A protein surface that mixes charged groups with nonpolar ones sets a binder a chemical problem: any polar group stripped of its water needs a new partner, while the nonpolar groups beside it need a close fit. The site considered here, on mouse TLD domain-containing protein 2 (Tldc2), is of this kind, with arginine-bearing helical segments flanked by loops that carry aromatic, aliphatic and charged side chains. The binder is a nanobody, and each variant is compared with the best design so far, called the reference. All the structures and effects on binding come from computation, not from measurement.

The target sequence is: MEDTLSGEEGEEEEEEEPAPAPAPQDPVEPQLTEASQVLGASEIKQLSLHLPPRVTGHPWSLVFCTSRDGFSLRRLYRQMEGHSGPVLLLLRDQDGQMFGAFSSSAIRLSKGFYGTGETFLFSFSPQLKVFKWTGHNSFFVKGDLDSLMMGSGSGQFGLWLDGDLYHGGSYPCATFNNEVLARREQFCIKELEAWVLS

The starting nanobody, numbered sequentially rather than by an antibody scheme, is: EVQLLESGGGEVQPGGSLRLSCAASGFTFSDYDISWYRQAPGKQREWVSTIYSGGSTQYAESVKGRFTISRDNAKNTLYLQMSSLRAEDTAVYYCATDEFTLSGSTEYTKDYWGQGTLVTVKP

Co-folded model of the target and the binder:
């Protein structure tokens, strides 16, 4: 008669069998210790899918942002003291473009380039593009007193930030074979955030 | 020894103006970037403005167009001219600078802060 209702006659008690877990896979969304002023939830979810597995499950801790700490690369280096990384740099420029970098290790003063091939650049326009290591060189990150550079080759940097953390530039480079990350090669930063993922 | 002393705070009506000063000593003032920060009761301290050693300036979005930072290197004094003041500008205002030390020390800067001057914008 009501096979509809079925269903249930016998098999209901076996519902213990498995509560089927909720449908899988919303992947673990990252937990941020506070809200980002650069990326919203959708962008954070998209970006998290490209992070290396070793950061999965770790919260993102904000260690520097320009609205709180000021537009100063030297203050960024100071706030990075005591952290080993890895680091996400998230930028929003004055045109509203969102882009940045994942660094395999902390942002610091250095005499030369450092980092590993886990390092990548990214942009949203509005779809996420991730520019991973090409294998052509190992010029991942270099921290000078008055500039921060990520990715190099052919005399240009994939991402370059001035010591004032207001002016910056982006060019295609051999390390990442990236596109220009902002709307134009030169940009002015509205907000920069540094997040530690360990 | 680095010292930073703020002055010029007080009570003001909404829409009013104040000029803050920060007298600096103990370092070569003209060589360093110097900034204003503020902290309202119960809130996190936030950056307001920076004037760089080369003379360029940056402002927080919340104060852009209303506040003007300047410096007088001959008097070792930093200024913040505040106008069109609003209730949300009520805070203790601090000046701050970093001194980078290379010789025998870390490569990172030290923080130097004044003790602050209170600005109250009456509701």
């Amino acid at each position: 008669m009501e096979d509809t209702l079925s269903g249930e006659e016998g098999e209901e008690e076996e519902e213990e069998e498995p509560a089927p877990a909720p449908a899988p896979q919303d992947p673990v969304e990252p937990q941020l210790t506070e809200a980002s002023q650069v990326l919203g939830a959708s962008e954070i979810k998209q970006l998290s899918l490209h992070l290396p597995p070793r950061v999965t499950g770790h919260p993102w801790s904000l260690v520097f942002c320009t609205s709180r700490d000021g537009f100063s690369l030297r203050r960024l280096y100071r706030q990075m003291e005591g952290h080993s990384g890895p680091v996400l740099l998230l930028l929003r420029d004055q045109d509203g473009q969102m882009f940045g970098a994942f660094s395999s290790s902390a942002i610091r003063l250095s005499k030369g380039f450092y980092g590993t091939g886990e390092t990548f650049l990214f942009s949203f326009s509005p779809q996420l593009k991730v520019f991973k290591w090409t294998g052509h060189n190992s010029f991942f990150v270099k921290g000078d007193l008055d500039s921060l550079m990520m990715g190099s080759g052919s005399g240009q940097f994939g991402l370059w930030l001035d010591g004032d953390l207001y002016h910056g530039g982006s060019y295609p480079c051999a390390t990442f074979n990236n596109e220009v990350l902002a709307r134009r090669e030169q940009f002015c930063i509205k907000e920069l955030e540094a997040w530690v993922l360990s | 020894e680095v010292q930073l002393l703020e002055s010029g705070g007080g009570e003001v009506q909404p829409g009013g103006s104040l000029r803050l000063s920060c007298a600096a000593s103990g370092f070569t003032f003209s060589d360093y970037d110097i900034s204003w920060y503020r902290q309202a009761p119960g809130k996190q301290r936030e950056w307001v403005s920076t004037i760089y050693s080369g003379g360029s300036t940056q402002y927080a979005e919340s104060v852009k167009g209303r506040f003007t930072i300047s410096r007088d290197n001959a008097k070792n004094t930093l200024y913040l001219q505040m106008s069109s003041l609003r209730a949300e500008d009520t805070a203790v205002y601090y000046c701050a600078t970093d001194e980078f030390t290379l010789s025998g020390s870390t490569e990172y800067t030290k923080d130097y802060w004044g003790q602050g001057t209170l600005v109250t914008v009456k509701p």

At the start, the binder's CDR3 forms salt bridges from Asp98 to target Arg75 and from Asp111 to target Arg75 and Arg78, while its Phe100 rests on target Leu109 and Leu145. Framework residues Tyr37 and Trp47 and CDR2 residue Tyr52 hydrogen-bond to the target's backbone.

Trial 1 combines Gln58Asn in CDR2 with Asp111Gln in CDR3, and the pair is predicted to be harmless. The shorter Asn58 only grazes target Phe71 and Tyr166, whereas glutamine lay against Tyr166. Gln111 touches target Arg75 but forfeits the salt bridges. New contacts from binder Gly104 and Ser105 to target Lys111 may compensate. The reference is unchanged.

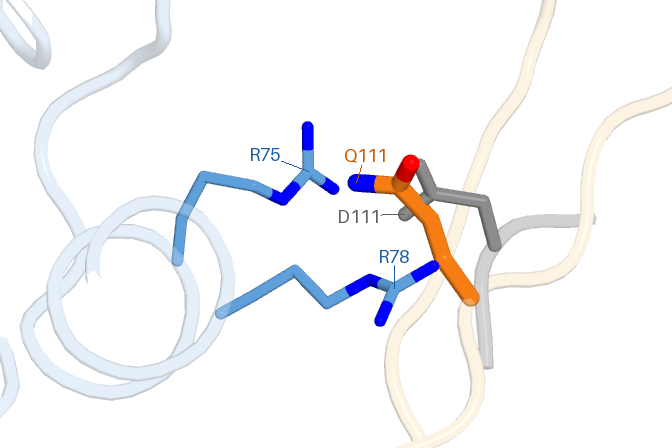
Asp111Gln beside target Arg75 and Arg78, with the old side chain gray, the new one orange and target residues blue. These views use one predicted model apiece and draw its polar contacts as dashes; a bond that most other predictions lack is treated as absent in the text.

Trial 2 makes Asp98Gly and Tyr108Leu in CDR3, giving a far poorer predicted binder that is set aside. Neither new residue can be placed reliably. Since Tyr108 only skimmed target Glu81 and Leu109, removing the salt bridge from Asp98 to target Arg75 seems the likelier cause, although the changes are not separated.

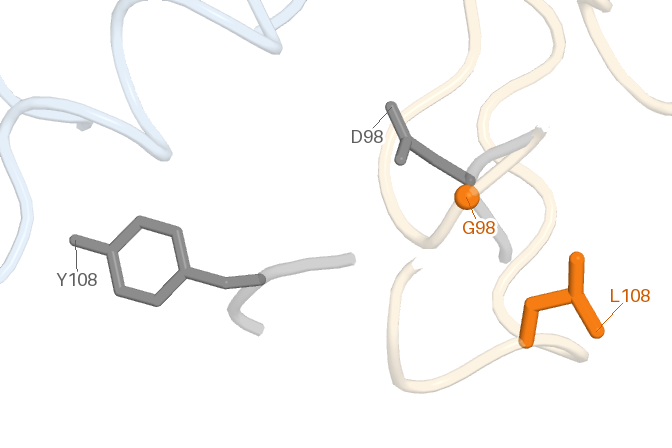
Tyr108Leu and Asp98Gly, with the old binder laid onto the new pose and no target residue near enough to draw.

In trial 3, Gln58Leu and Tyr108Asn leave predicted binding about level, and neither is kept. Leu58 retains the contact with target Tyr166 and adds Phe71. Asn108 has no consistent partner, while binder Thr106 settles against target Leu109. Both changed positions appear fairly tolerant.

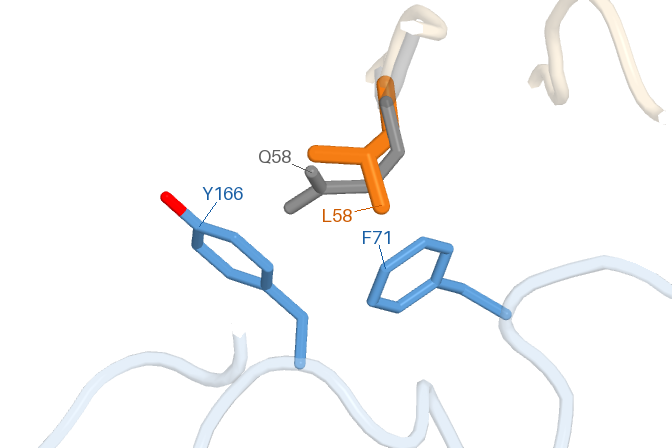
Gln58Leu with target Phe71 and Tyr166.

Trial 4 pairs Gln58Asn with Phe100Tyr and comes out far ahead in the prediction. Tyr100 stays on target Leu109 and Leu145, and now also meets target Arg74 and hydrogen-bonds to its backbone. Asn58 again makes only glancing contact. A hydroxyl that finds a partner without displacing the ring is a plausible explanation, but no variant isolates it. Both changes enter the reference.

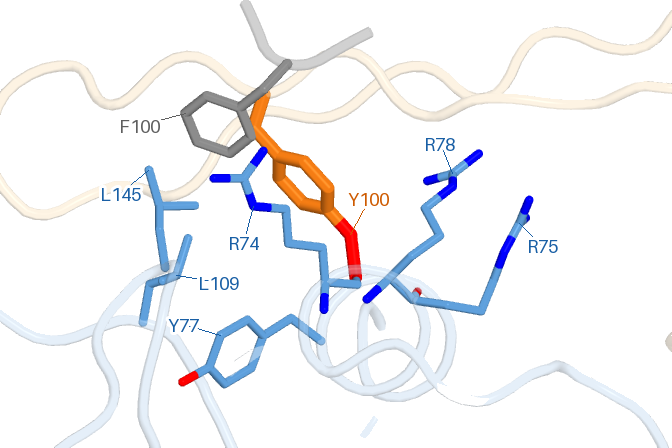
Phe100Tyr among target Arg74, Arg75, Tyr77, Arg78, Leu109 and Leu145.

Trial 5, Gly104Asp in CDR3, is predicted to diminish binding. Glycine brushed target Lys111, yet aspartate forms no lasting contact despite the complementary charge. Elsewhere, binder Tyr100 and Glu107 gain contacts with target Tyr77 and Ser110, while binder Trp47 and Tyr52 lose hydrogen bonds to the backbone of target Ser67 and Asp164. The loop may need the flexibility of glycine, which stays.

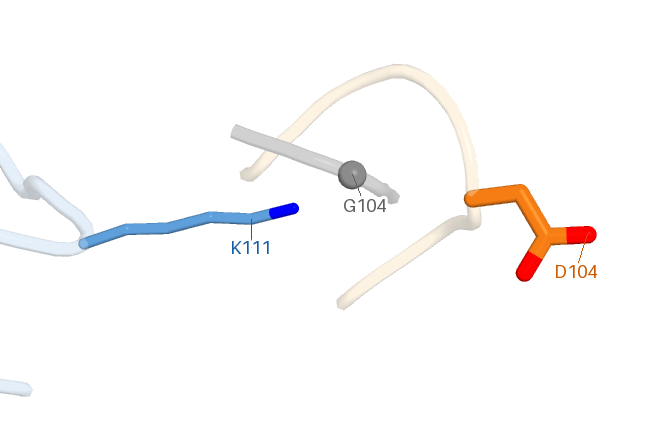
Gly104Asp with target Lys111.

Trial 6 introduces Thr109Phe in CDR3 and yields a better predicted binder. Threonine's hydrogen bond to target Arg78 gives way to a ring lying against target Arg74, Tyr77, Arg78, Leu109 and Leu145. The leucines, the tyrosine and the hydrocarbon stems of the arginines probably suit a nonpolar side chain. Phe109 joins the reference.

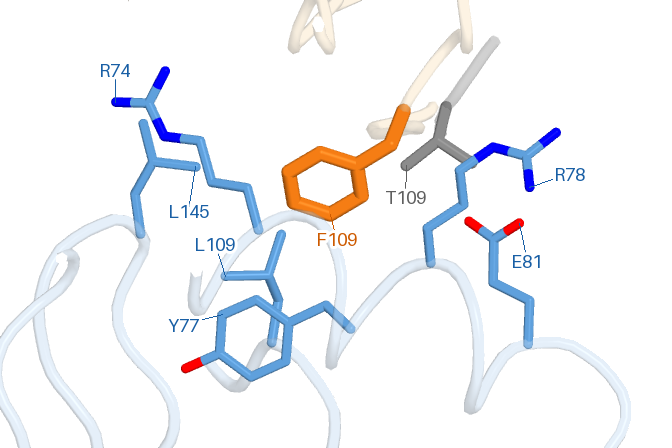
Thr109Phe among target Arg74, Tyr77, Arg78, Glu81, Leu109 and Leu145.

With Tyr52His, trial 7 falls far behind in the prediction. Tyrosine lay against target Asp164 and hydrogen-bonded to the backbone there and at Phe71; histidine has no dependable placement. Its shorter side chain presumably cannot reproduce that geometry, and tyrosine is retained.

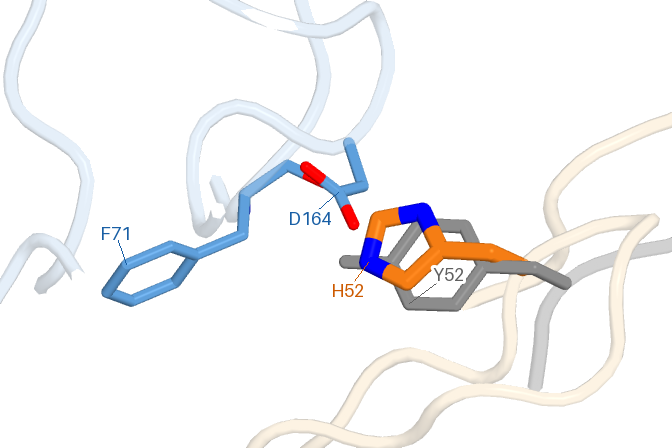
Tyr52His with target Phe71 and Asp164.

Trial 8, Ala96Lys at the base of CDR3, is predicted to be very harmful and is not kept. Alanine sat just within reach of target Arg75, and the lysine's position is uncertain. Crowding, or repulsion from the arginine, could account for the loss.

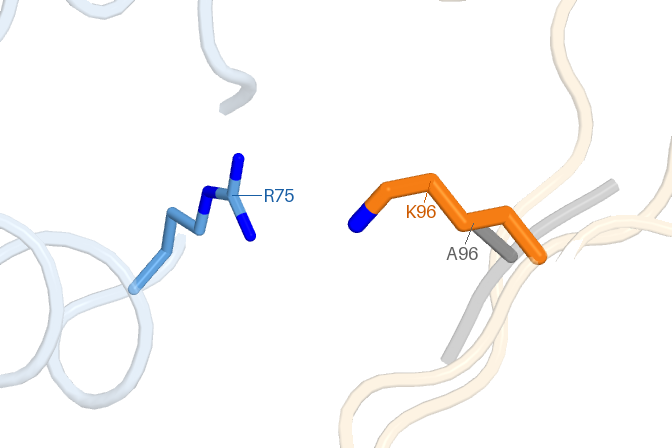
Ala96Lys with target Arg75.

In trial 9, Phe109Glu and Asp111Glu produce a much poorer predicted binder. Glu111 preserves the salt bridges to target Arg75 and Arg78, but Glu109 holds none of the ring's contacts. Binder residues 97 to 99 gain contacts, while binder Trp47, Tyr52 and Tyr100 lose some. Replacing the nonpolar group at 109 is the more probable culprit, though the pair leaves this open. The reference stands.

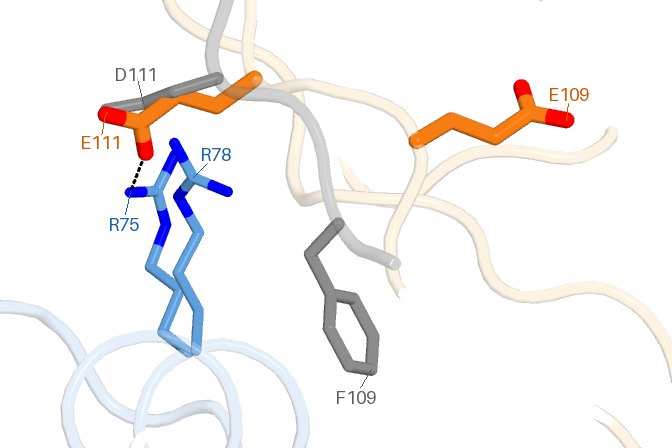
Phe109Glu and Asp111Glu with target Arg75 and Arg78, the old binder laid onto the new pose.

Trial 10 joins Asp33Glu in CDR1 to Lys110Thr in CDR3, a combination predicted to boost binding. Asp33 had no stable partner, whereas the longer Glu33 reaches target Ser72 with a hydrogen bond. Thr110, like lysine, scarcely meets target Arg78, but removing a positive charge near it may also help. Either change could be responsible, and both are carried forward.

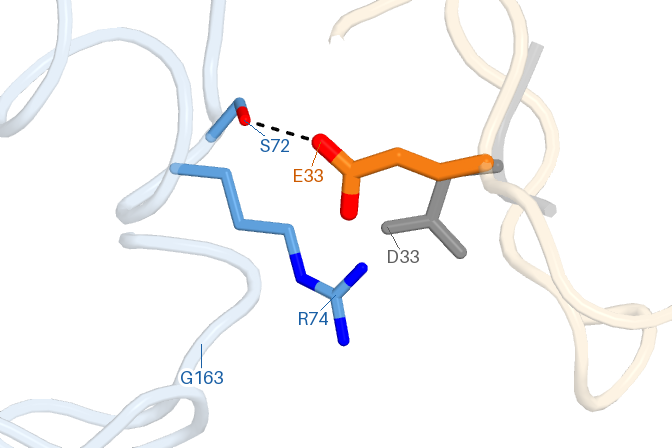
Asp33Glu with target Ser72, Arg74 and Gly163.

Trial 11 makes Tyr52Lys and Asp98Tyr, and comes out far behind in the prediction. The changes remove both the ring that engaged target Phe71 and Asp164 and the carboxylate paired with target Arg75, and neither replacement is modelled with confidence. Either loss might suffice. The reference remains as it was.

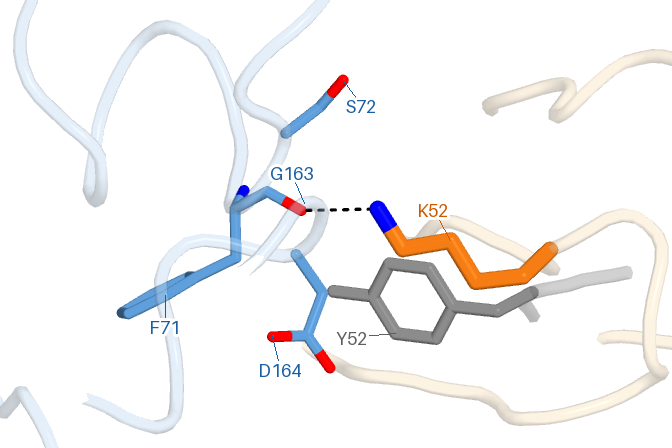
Tyr52Lys with target Phe71, Ser72, Gly163 and Asp164.

In trial 12, Tyr52Trp and Thr110Lys are predicted to diminish binding sharply. Tryptophan covers target Phe71 and Asp164 but lacks tyrosine's hydrogen bond to the Phe71 backbone, and Lys110 loses the faint contact with target Arg78. Binder Trp47 also loses its bond to target Ser67. New salt bridges from binder Glu61 and Glu107 to target Lys190 and Arg108 evidently do not compensate. The missing hydroxyl and the restored charge may both contribute, and neither change is kept.

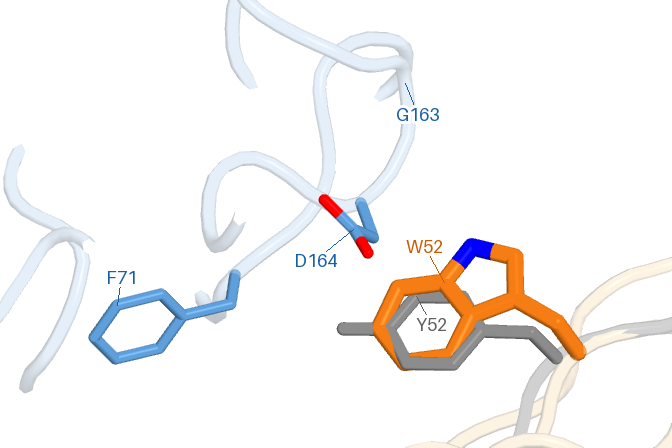
Tyr52Trp with target Phe71, Gly163 and Asp164.

Trial 13, Asp98Glu, is predicted to be harmless. Glutamate keeps the salt bridge to target Arg75, adds a hydrogen bond to its backbone and lies against Arg75 and Arg78. These additions bring no clear advantage, suggesting that charge matters more than length here. Asp98 stays in the reference.

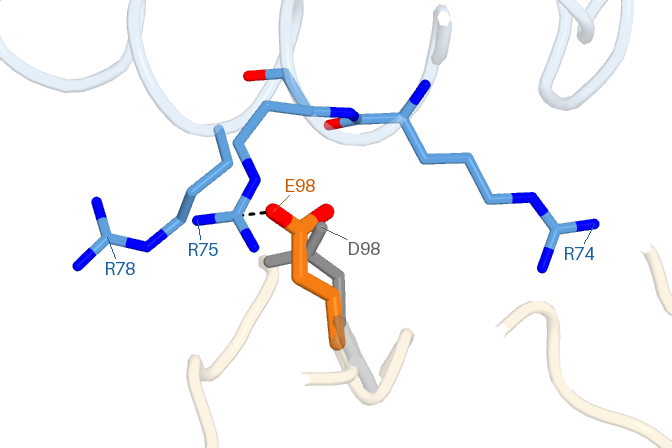
Asp98Glu with target Arg74, Arg75 and Arg78.

Trial 14, Phe109Val, comes out ahead in the prediction and becomes the reference. Valine touches only target Arg78, giving up the ring's wider contacts and a backbone hydrogen bond to target Glu81. Binder Trp47 gains contact with target Asp69 and loses its bond to Ser67. The contacts do not explain the gain, though a compact, branched side chain may suit the loop's conformation.

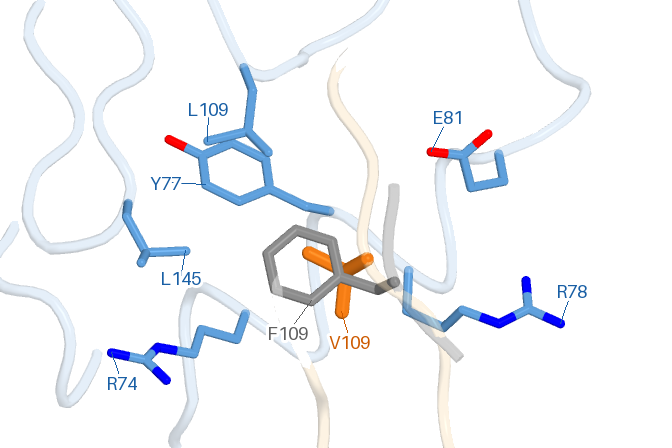
Phe109Val among target Arg74, Tyr77, Arg78, Glu81, Leu109 and Leu145.

The best design of the series carries Asp33Glu, Gln58Asn, Phe100Tyr, Thr109Val and Lys110Thr. It is a far better predicted binder than the start, with a confidently modelled interface.

Its sequence is: EVQLLESGGGEVQPGGSLRLSCAASGFTFSDYEISWYRQAPGKQREWVSTIYSGGSTNYAESVKGRFTISRDNAKNTLYLQMSSLRAEDTAVYYCATDEYTLSGSTEYVTDYWGQGTLVTVKP

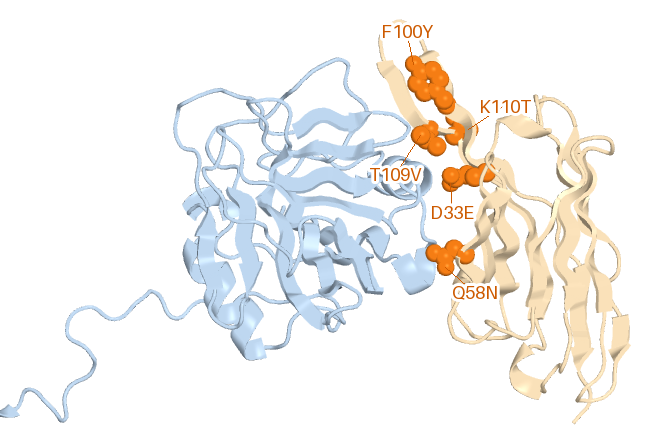
The whole final complex, with the target pale blue, the binder pale orange and the side chains that differ from the start as orange spheres.

Taken together, the predictions favor acidic binder residues facing target Arg75 and Arg78. Either aspartate or glutamate serves at binder position 98, while the charge at 111 appears more dispensable. They favor tyrosine at binder position 52, where ring and hydroxyl engage target Asp164 and the Phe71 backbone, and an aromatic ring at 100 over target Leu109 and Leu145, with tyrosine in the better designs. Binder position 109 does best when nonpolar, valine ranking above phenylalanine and phenylalanine above threonine. Glu33, which reaches target Ser72, is favored in combination with a neutral Thr110. Framework Tyr37 and Trp47 hold the target stretch from Arg68 to Phe71, although neither is varied, and binder position 58 appears permissive. The predictions argue against lysine at binder position 96 and aspartate at 104, against replacing Tyr52 and, on the evidence of paired changes only, against removing the acid at 98 or placing one at 109.